# A nanobody against a KTSC domain

The target is a KTSC domain-containing protein from Pedobacter agri.

Target sequence: MKKVTLLNQSFNVHDRLEQFNVNIAQSSSVSFFGSNPNTGSMFVQFKNGGTYIYSGVTPEVRKEMHTAPSIGSFISKNLVKKFPSEKLEGKGIFS

Starting nanobody, numbered sequentially: QVQLQESGGGLVQPGGSLRLSCAASGTTFPLILLGWYRQAPGKERELVASIDIDGDTEYAESVEGRFTISRDNVKNTLYLQMNSLKPEDTAMYYCRDELDKSWGQGTQVTVSS

Predicted starting complex, target first:
């Protein structure tokens, strides 16, 4: 099982997310997000515990997500309704 | 599993108002992104309005200024206030959990003189 260190804390990473970078979100609705630049996929882990992988995400959207002033609003407007998704069983990133 | 139930539809005259409700059950947390959709006979289902957990909204151009989406996170309920209703607003109205892509069963709104 892969682990990552974020802000001096160790987290376990779901097997489906091994190739993704992992970012802590500063958001009321999102806990973690990341991208796999090799596949054009992004993941989002919401504070309700749901983790989703979005596929076919264009390079422009992937770049904008990392610099968006509100990651939660960006995801809602540009990701959730626009790209296919798969919900993971269990948590994606966990301690 | 989250369950969604709409209510508040009915028959109304042009220029009238209705308030739709959508009760969410089967979760202990407020849903992240909720939407109202509608489907008129012979047409595809279309987004009417959406609202996220922070209260940020999006509206279809055809309803902006007349409809107001809102939510009550304590009751876990989604609302659609529909004012200045027109015959072209006649449709089955559905609420949707946008993350899980799950639908309610719908409530009929009919605007007719």
């Amino acid at each position: 099982m892969k682990k990552v260190t974020l802000l001096n804390q160790s987290f376990n990473v779901h097997d489906r997310l091994e190739q993704f970078n992992v970012n802590i979100a500063q958001s009321s609705s999102v806990s973690f997000f990341g991208s796999n630049p090799n596949t054009g996929s992004m993941f989002v882990q919401f504070k309700n515990g749901g983790t989703y992988i979005y596929s076919g995400v264009t390079p422009e959207v992937r770049k904008e997500m990392h610099t968006a002033p509100s990651i939660g609003s960006f995801i809602s407007k540009n990701l959730v309704k626009k790209f296919p998704s798969e919900k993971l069983e269990g948590k994606g990133i966990f301690s | 599993q989250v369950q969604l139930q709409e209510s508040g539809g009915g028959l109304v005259q042009p220029g009238g108002s209705l308030r739709l409700s959508c009760a969410a059950s089967g979760t202990t947390f407020p849903l992240i992104l909720l939407g109202w959709y509608r489907q008129a006979p012979g047409k595809e289902r279309e987004l009417v309005a959406s609202i996220d957990i922070d209260g940020d909204t999006e509206y279809a151009e055809s309803v902006e200024g007349r409809f107001t989406i809102s939510r009550d996170n304590v009751k876990n309920t989604l609302y659609l206030q529909m004012n200045s209703l027109k015959p072209e607003d006649t449709a089955m109205y559905y609420c949707r959990d946008e993350l899980d892509k799950s639908w309610g069963q719908g409530t009929q709104v009919t605007v007719s003189s």

Nothing here is measured: all structures and binding effects are computed predictions.

## CDR contacts across the target's helices and strands

Trial 1, p.Leu33Val/p.Asp100Ser, brings a large predicted loss. Binder Leu33 originally packs on target Ser76 and Val80, while binder Asp100 hydrogen-bonds to target Tyr52 and forms a salt bridge with Lys87. The variant cannot be placed reliably. Shorter reach, lost charge or both may be responsible.

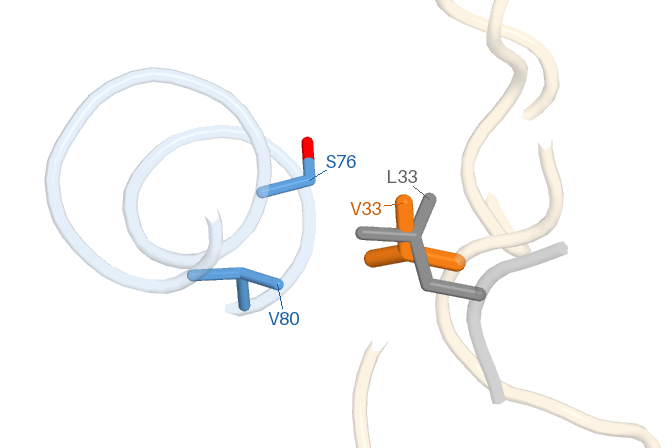
The p.Leu33Val site, old side chain gray and new orange, with target Ser76 and Val80 in blue. Dashes in these pictures mark polar contacts in a single prediction; the discussion ignores those that don't recur across predictions.

In trial 2, p.Ser50Gln/p.Leu99Ile is expected to enhance affinity, and it becomes the current lead. Binder position 50 in CDR2 still hydrogen-bonds to target Lys81, and position 99 in CDR3 still rests on target Phe46, Tyr52 and Val80. The nanobody shifts, adding CDR1 contacts with target Ser29, Lys47 and Gly72 but losing a hydrogen bond to Ser28 and a salt bridge to Lys81. Neither mutation can be credited alone.

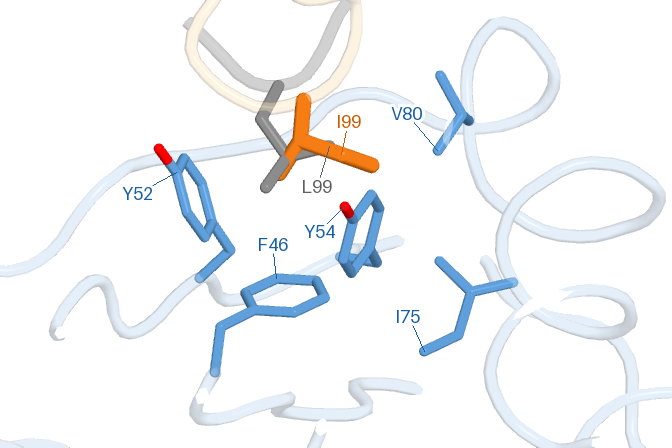
p.Leu99Ile among target Phe46, Tyr52, Tyr54, Ile75 and Val80.

With p.Leu33Phe, trial 3, computed binding goes down. The ring meets the same target residues as leucine, Ser76 and Val80. Elsewhere, binder Asp54 gains a hydrogen bond to target Ser73, but Pro30, Ile32 and Asp52 of the binder each lose a contact. In this background, the extra bulk may unsettle its neighbors.

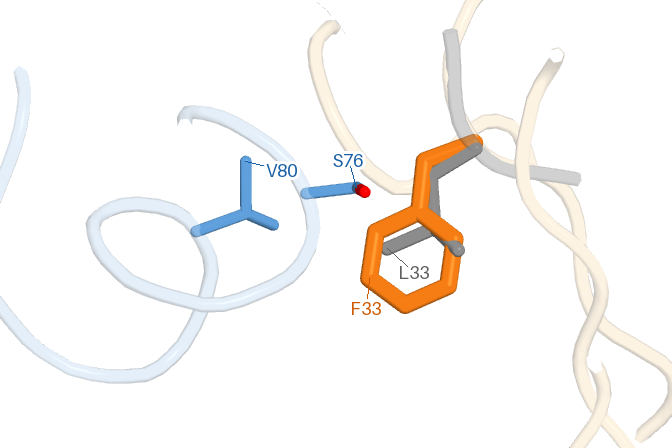
p.Leu33Phe beside target Ser76 and Val80.

Trial 4, p.Leu31Ile, leaves predicted binding essentially unchanged and is not kept. Either side chain at this CDR1 position only grazes target Asn48, which may explain the tolerance. Binder Asp54 again picks up target Ser73, without evident benefit.

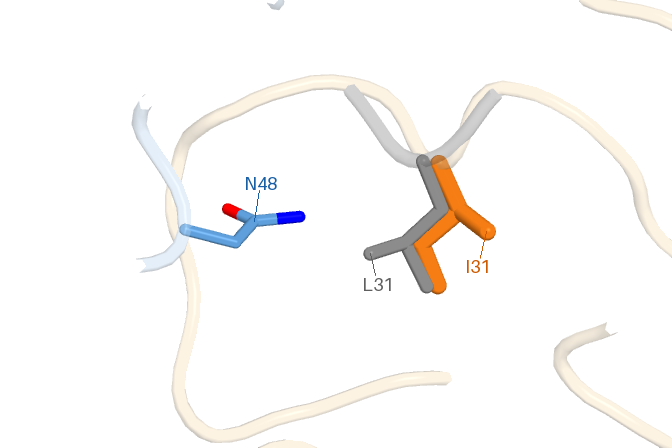
p.Leu31Ile near target Asn48.

## The helical lysines and nearby residues

The trial 5 variant, p.Asp56Ser/p.Glu98Ser, is predicted to bind more weakly. In the current lead, binder Asp56 and Glu98 form salt bridges with target Lys77 and Lys81, respectively. Ser56 manages a hydrogen bond to Lys77, Ser98 merely brushes target Val80, and framework Tyr37 loses its hydrogen bond to Lys81. Removing two negative charges opposite lysines is a plausible cause.

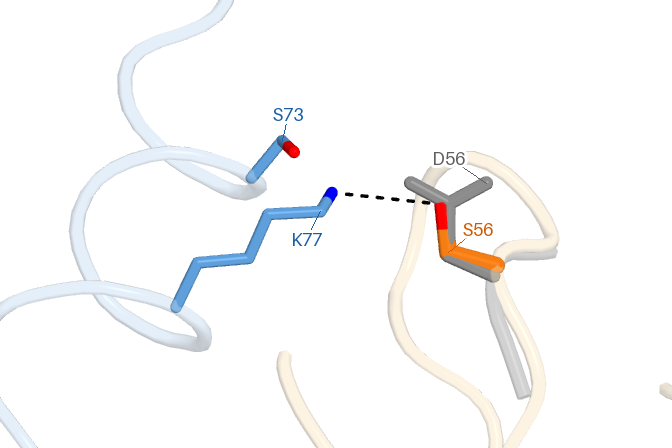
p.Asp56Ser with target Ser73 and Lys77.

Trial 6, p.Asp54Tyr/p.Ile99Phe, is expected to reduce affinity sharply. Binder Asp54 had hydrogen-bonded to target Ser70 and touched Ser73, while Ile99 sat against target Phe46, Tyr52 and Val80. No dependable binding arrangement emerges. Either new ring could be too bulky for its site.

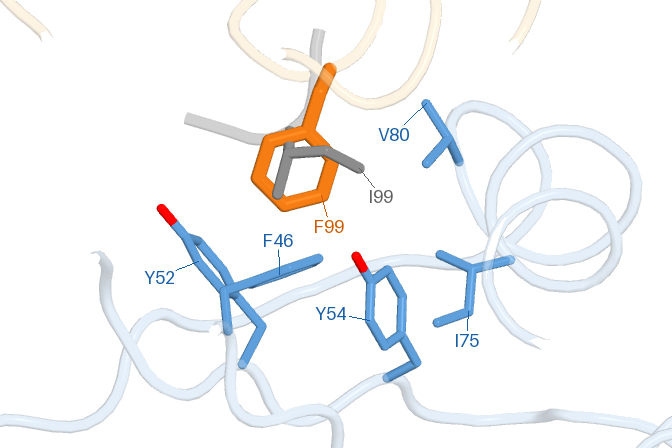
p.Ile99Phe among target Phe46, Tyr52, Tyr54, Ile75 and Val80.

## Around target Phe46

Trial 7, p.Leu33Phe/p.Ile99Leu, gives a predicted gain and becomes the current lead. Both positions keep their partners, but the nanobody shifts. Binder Ile53 now packs on target Phe46 and makes a backbone hydrogen bond to Ser29. Binder Phe29 moves from target Lys47 to Asn48, and two CDR1 contacts with target Ser29 disappear.

This variant differs from trial 3 only at position 99, so leucine is favored over isoleucine there when Phe33 is present. Its branch lies farther from the backbone, perhaps allowing a fit that accommodates the ring.

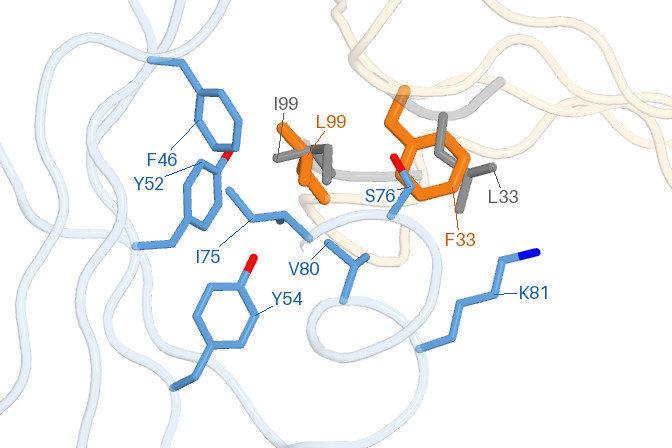
p.Leu33Phe/p.Ile99Leu with target Phe46, Tyr52, Ser76, Val80 and Lys81.

For p.Ile32Arg/p.Glu98Leu, trial 8, computed binding goes down steeply. Binder Ile32 had packed on target Phe46, and Glu98 had paired with target Lys81. The variant's position is uncertain. It introduces charge at a nonpolar contact and removes it from a salt bridge, and either could be costly.

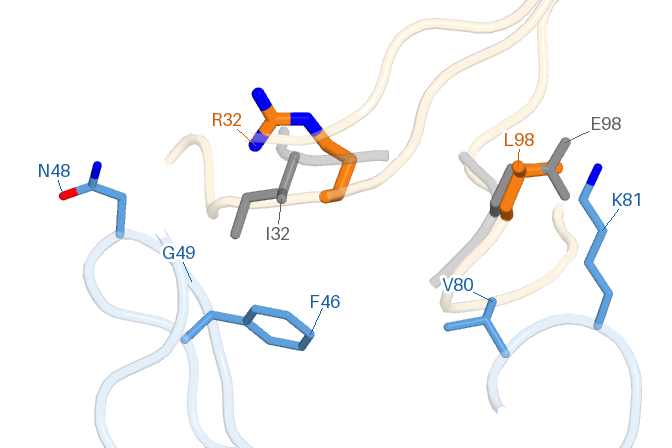
p.Ile32Arg/p.Glu98Leu overlaid on the earlier pose, with target Phe46, Asn48 and Lys81.

Trial 9, p.Ile32Asp, is predicted to bind far more weakly. The model finds no convincing placement once the isoleucine against target Phe46 is replaced. This single mutation suggests that binder position 32 needs a nonpolar side chain, in keeping with trial 8. A carboxylate would give up water there with little in return.

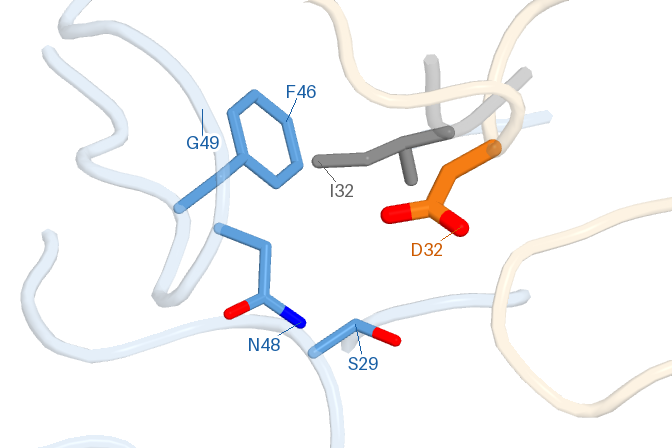
p.Ile32Asp overlaid on the earlier pose, near target Ser29, Phe46 and Asn48.

## CDR2 and the target's serines

Trial 10, p.Asp52Leu, yields a large predicted gain and takes over as the current lead. Binder Asp52 had touched target Ser76 without a hydrogen bond, whereas leucine packs on both Ser73 and Ser76. Covering this helical surface with hydrocarbon probably costs less than burying an unpaired charge, even though serines are polar.

Nearby, binder Pro30 gains a backbone hydrogen bond to target Asn48, and Ile32 adds target Ser29 and Asn48. Binder Phe29, Ile53 and Asp54 lose contacts with target Asn48, Ser29 and Ser70, respectively.

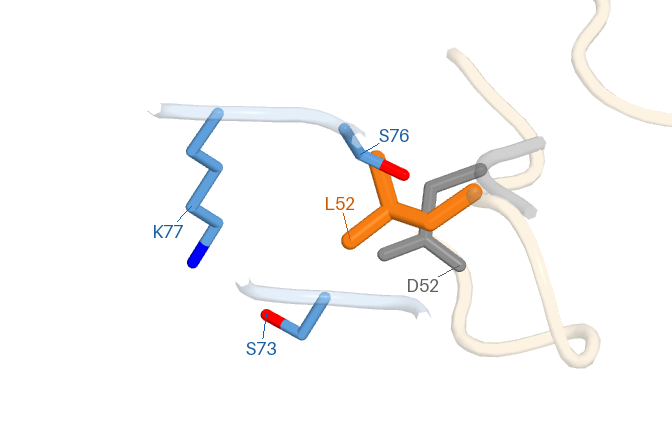
p.Asp52Leu beside target Ser73, Ser76 and Lys77.

In trial 11, p.Asp54Ser is expected to reduce affinity greatly. Binder Asp54 in the current lead hydrogen-bonds to target Ser27, Ser28 and Ser29, including the backbone of the latter two, and to the backbone of Gly72. With serine, the complex cannot be modelled with confidence. One short hydroxyl probably cannot replace a carboxylate that accepts several hydrogen bonds.

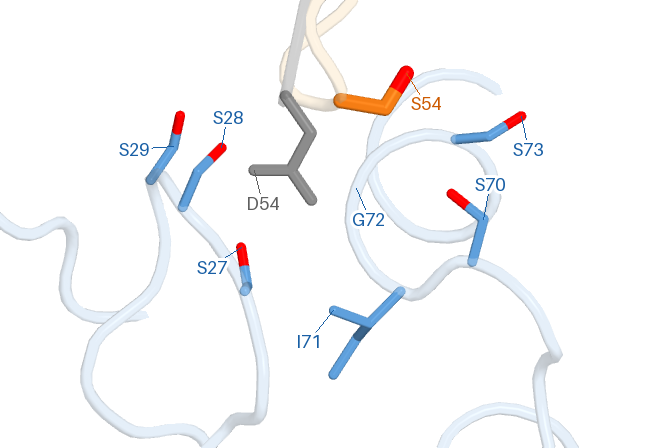
p.Asp54Ser overlaid on the earlier pose, with target Ser27, Ser28, Ser29 and Gly72.

Trial 12, p.Leu52His/p.Asp100Asn, produces a large predicted loss. Binder His52 hydrogen-bonds to target Ser76 and touches Lys77, but leaves Ser73. Binder Asn100 retains the hydrogen bond to target Tyr52 but, being neutral, loses the Lys87 salt bridge. Binder Glu58 also loses its salt bridge to target Lys77, and Phe33 its contact with Lys81. The new hydrogen bonds, including one from binder Asp54 to target Ser70, apparently cannot compensate.

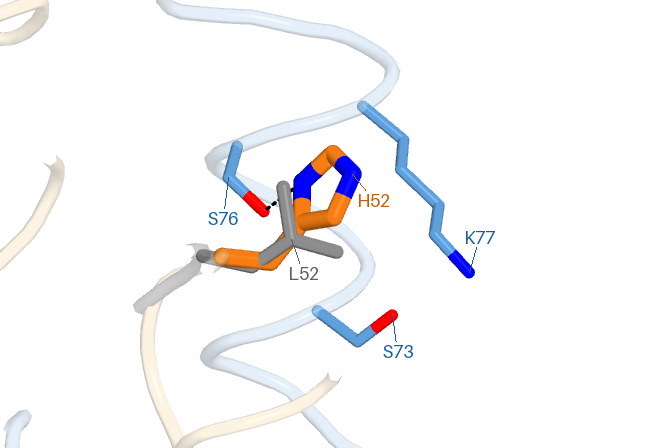
p.Leu52His beside target Ser73, Ser76 and Lys77.

## The helical surface from Gly72 to Lys81

The trial 13 variant, p.Phe33Tyr/p.Ile53Leu, is predicted to bind much more weakly. Binder Tyr33 adds a hydrogen bond to the backbone of target Ser76 but loses phenylalanine's contact with Lys81. Binder Leu53 keeps isoleucine's packing on target Phe46, Gly72 and Ile75 and its backbone hydrogen bond to Ser76, and adds Ser29. Binder Ile32, Leu52 and Asp54 lose target Ser29, Ser73 and Ser27, respectively, though other contacts form. These exchanges do not clearly explain so large a drop.

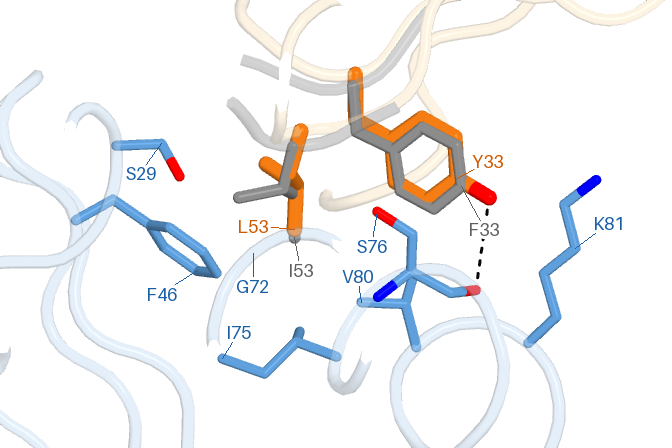
p.Phe33Tyr/p.Ile53Leu with target Ser29, Phe46, Ile75, Ser76 and Lys81.

Trial 14, p.Phe33Leu/p.Ile53Phe, also sends computed binding far down. Binder Phe33 had spanned target Ser76, Val80 and Lys81, with Ile53 against target Phe46, Gly72 and Ile75. No reliable complex is obtained. Leu33 served in earlier leads, so crowding by Phe53 is a reasonable suspicion, though untested alone.

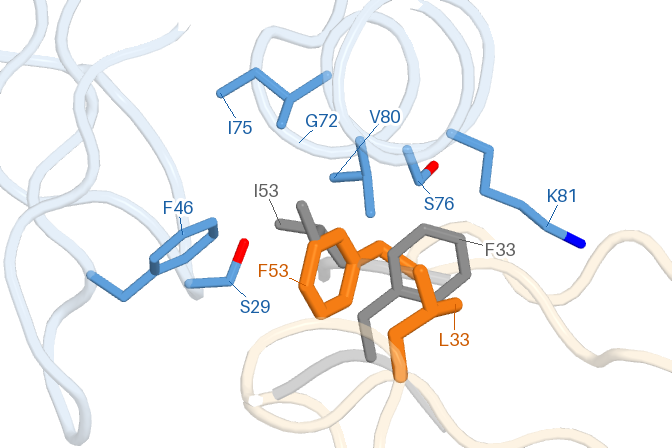
p.Phe33Leu/p.Ile53Phe with target Phe46, Gly72, Ile75, Ser76 and Val80.

## Contacts from CDR2 and CDR3

Trial 15, p.Asp54Gly/p.Leu99Pro, carries a large predicted loss. Glycine removes the binder carboxylate that engages the target's serine loop, while proline constrains CDR3 and replaces the leucine lying on target Phe46, Tyr52 and Val80. The binding geometry is unresolved. Trial 11 suggests that losing Asp54 could suffice, leaving proline's share unknown.

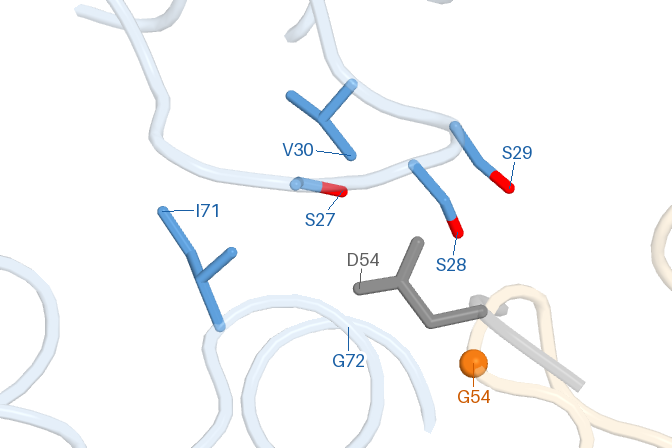
p.Asp54Gly overlaid on the earlier pose, with target Ser27, Ser28, Ser29 and Gly72.

In trial 16, p.Glu58Asn is expected to reduce affinity. Binder Glu58 had formed a salt bridge with target Lys77, whereas the shorter, neutral asparagine makes no lasting contact. Binder Phe33 and Gln50 also lose target Lys81, and Leu52 loses Ser73, suggesting that the salt bridge steadies its surroundings.

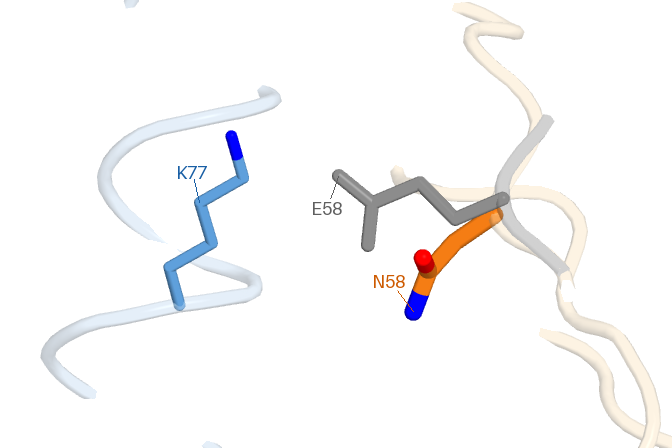
p.Glu58Asn near target Lys77.

## What the predictions favor

The best design is that of trial 10, which differs from the start by p.Leu33Phe/p.Ser50Gln/p.Asp52Leu, with position 99 back at leucine. It is predicted to bind far more tightly than the starting nanobody, through a confidently modelled interface.

Final nanobody: QVQLQESGGGLVQPGGSLRLSCAASGTTFPLIFLGWYRQAPGKERELVAQILIDGDTEYAESVEGRFTISRDNVKNTLYLQMNSLKPEDTAMYYCRDELDKSWGQGTQVTVSS

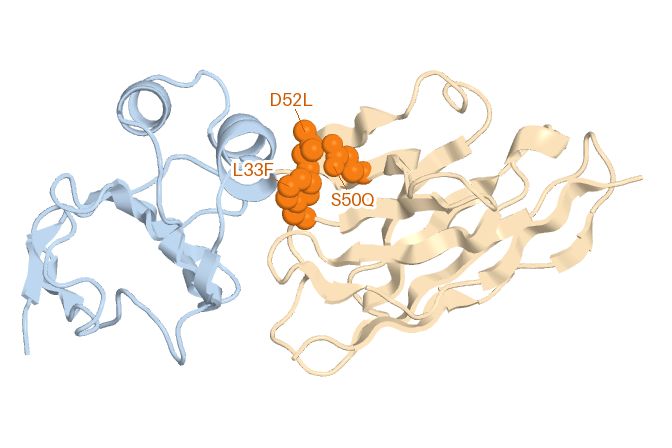
The final complex, target pale blue and binder pale orange, with side chains that differ from the start as orange spheres.

The predictions favor a nonpolar center. Binder Ile32, Ile53 and Leu99 surround target Phe46, while Leu52 and Phe33 cover the helical surface at target Ser73, Ser76 and Val80. Shape appears to matter, since Phe33 is favored alongside Leu99 but not Ile99.

Around that center, they favor acidic side chains. Binder Asp54 engages the target's Ser27–Ser29 loop, and Glu58, Glu98 and Asp100 pair with target Lys77, Lys81 and Lys87, respectively. Binder Tyr37 and Gln50 add hydrogen bonds to target Lys81. Single mutations support Asp54 and Glu58, while the evidence for Glu98 and Asp100 comes from paired changes.

The predictions argue against charge at binder position 32, aspartate at 52, and replacing the acids at 54 or 58. Aromatic rings at 53 or 99 also warrant caution, although each is tried only alongside another mutation.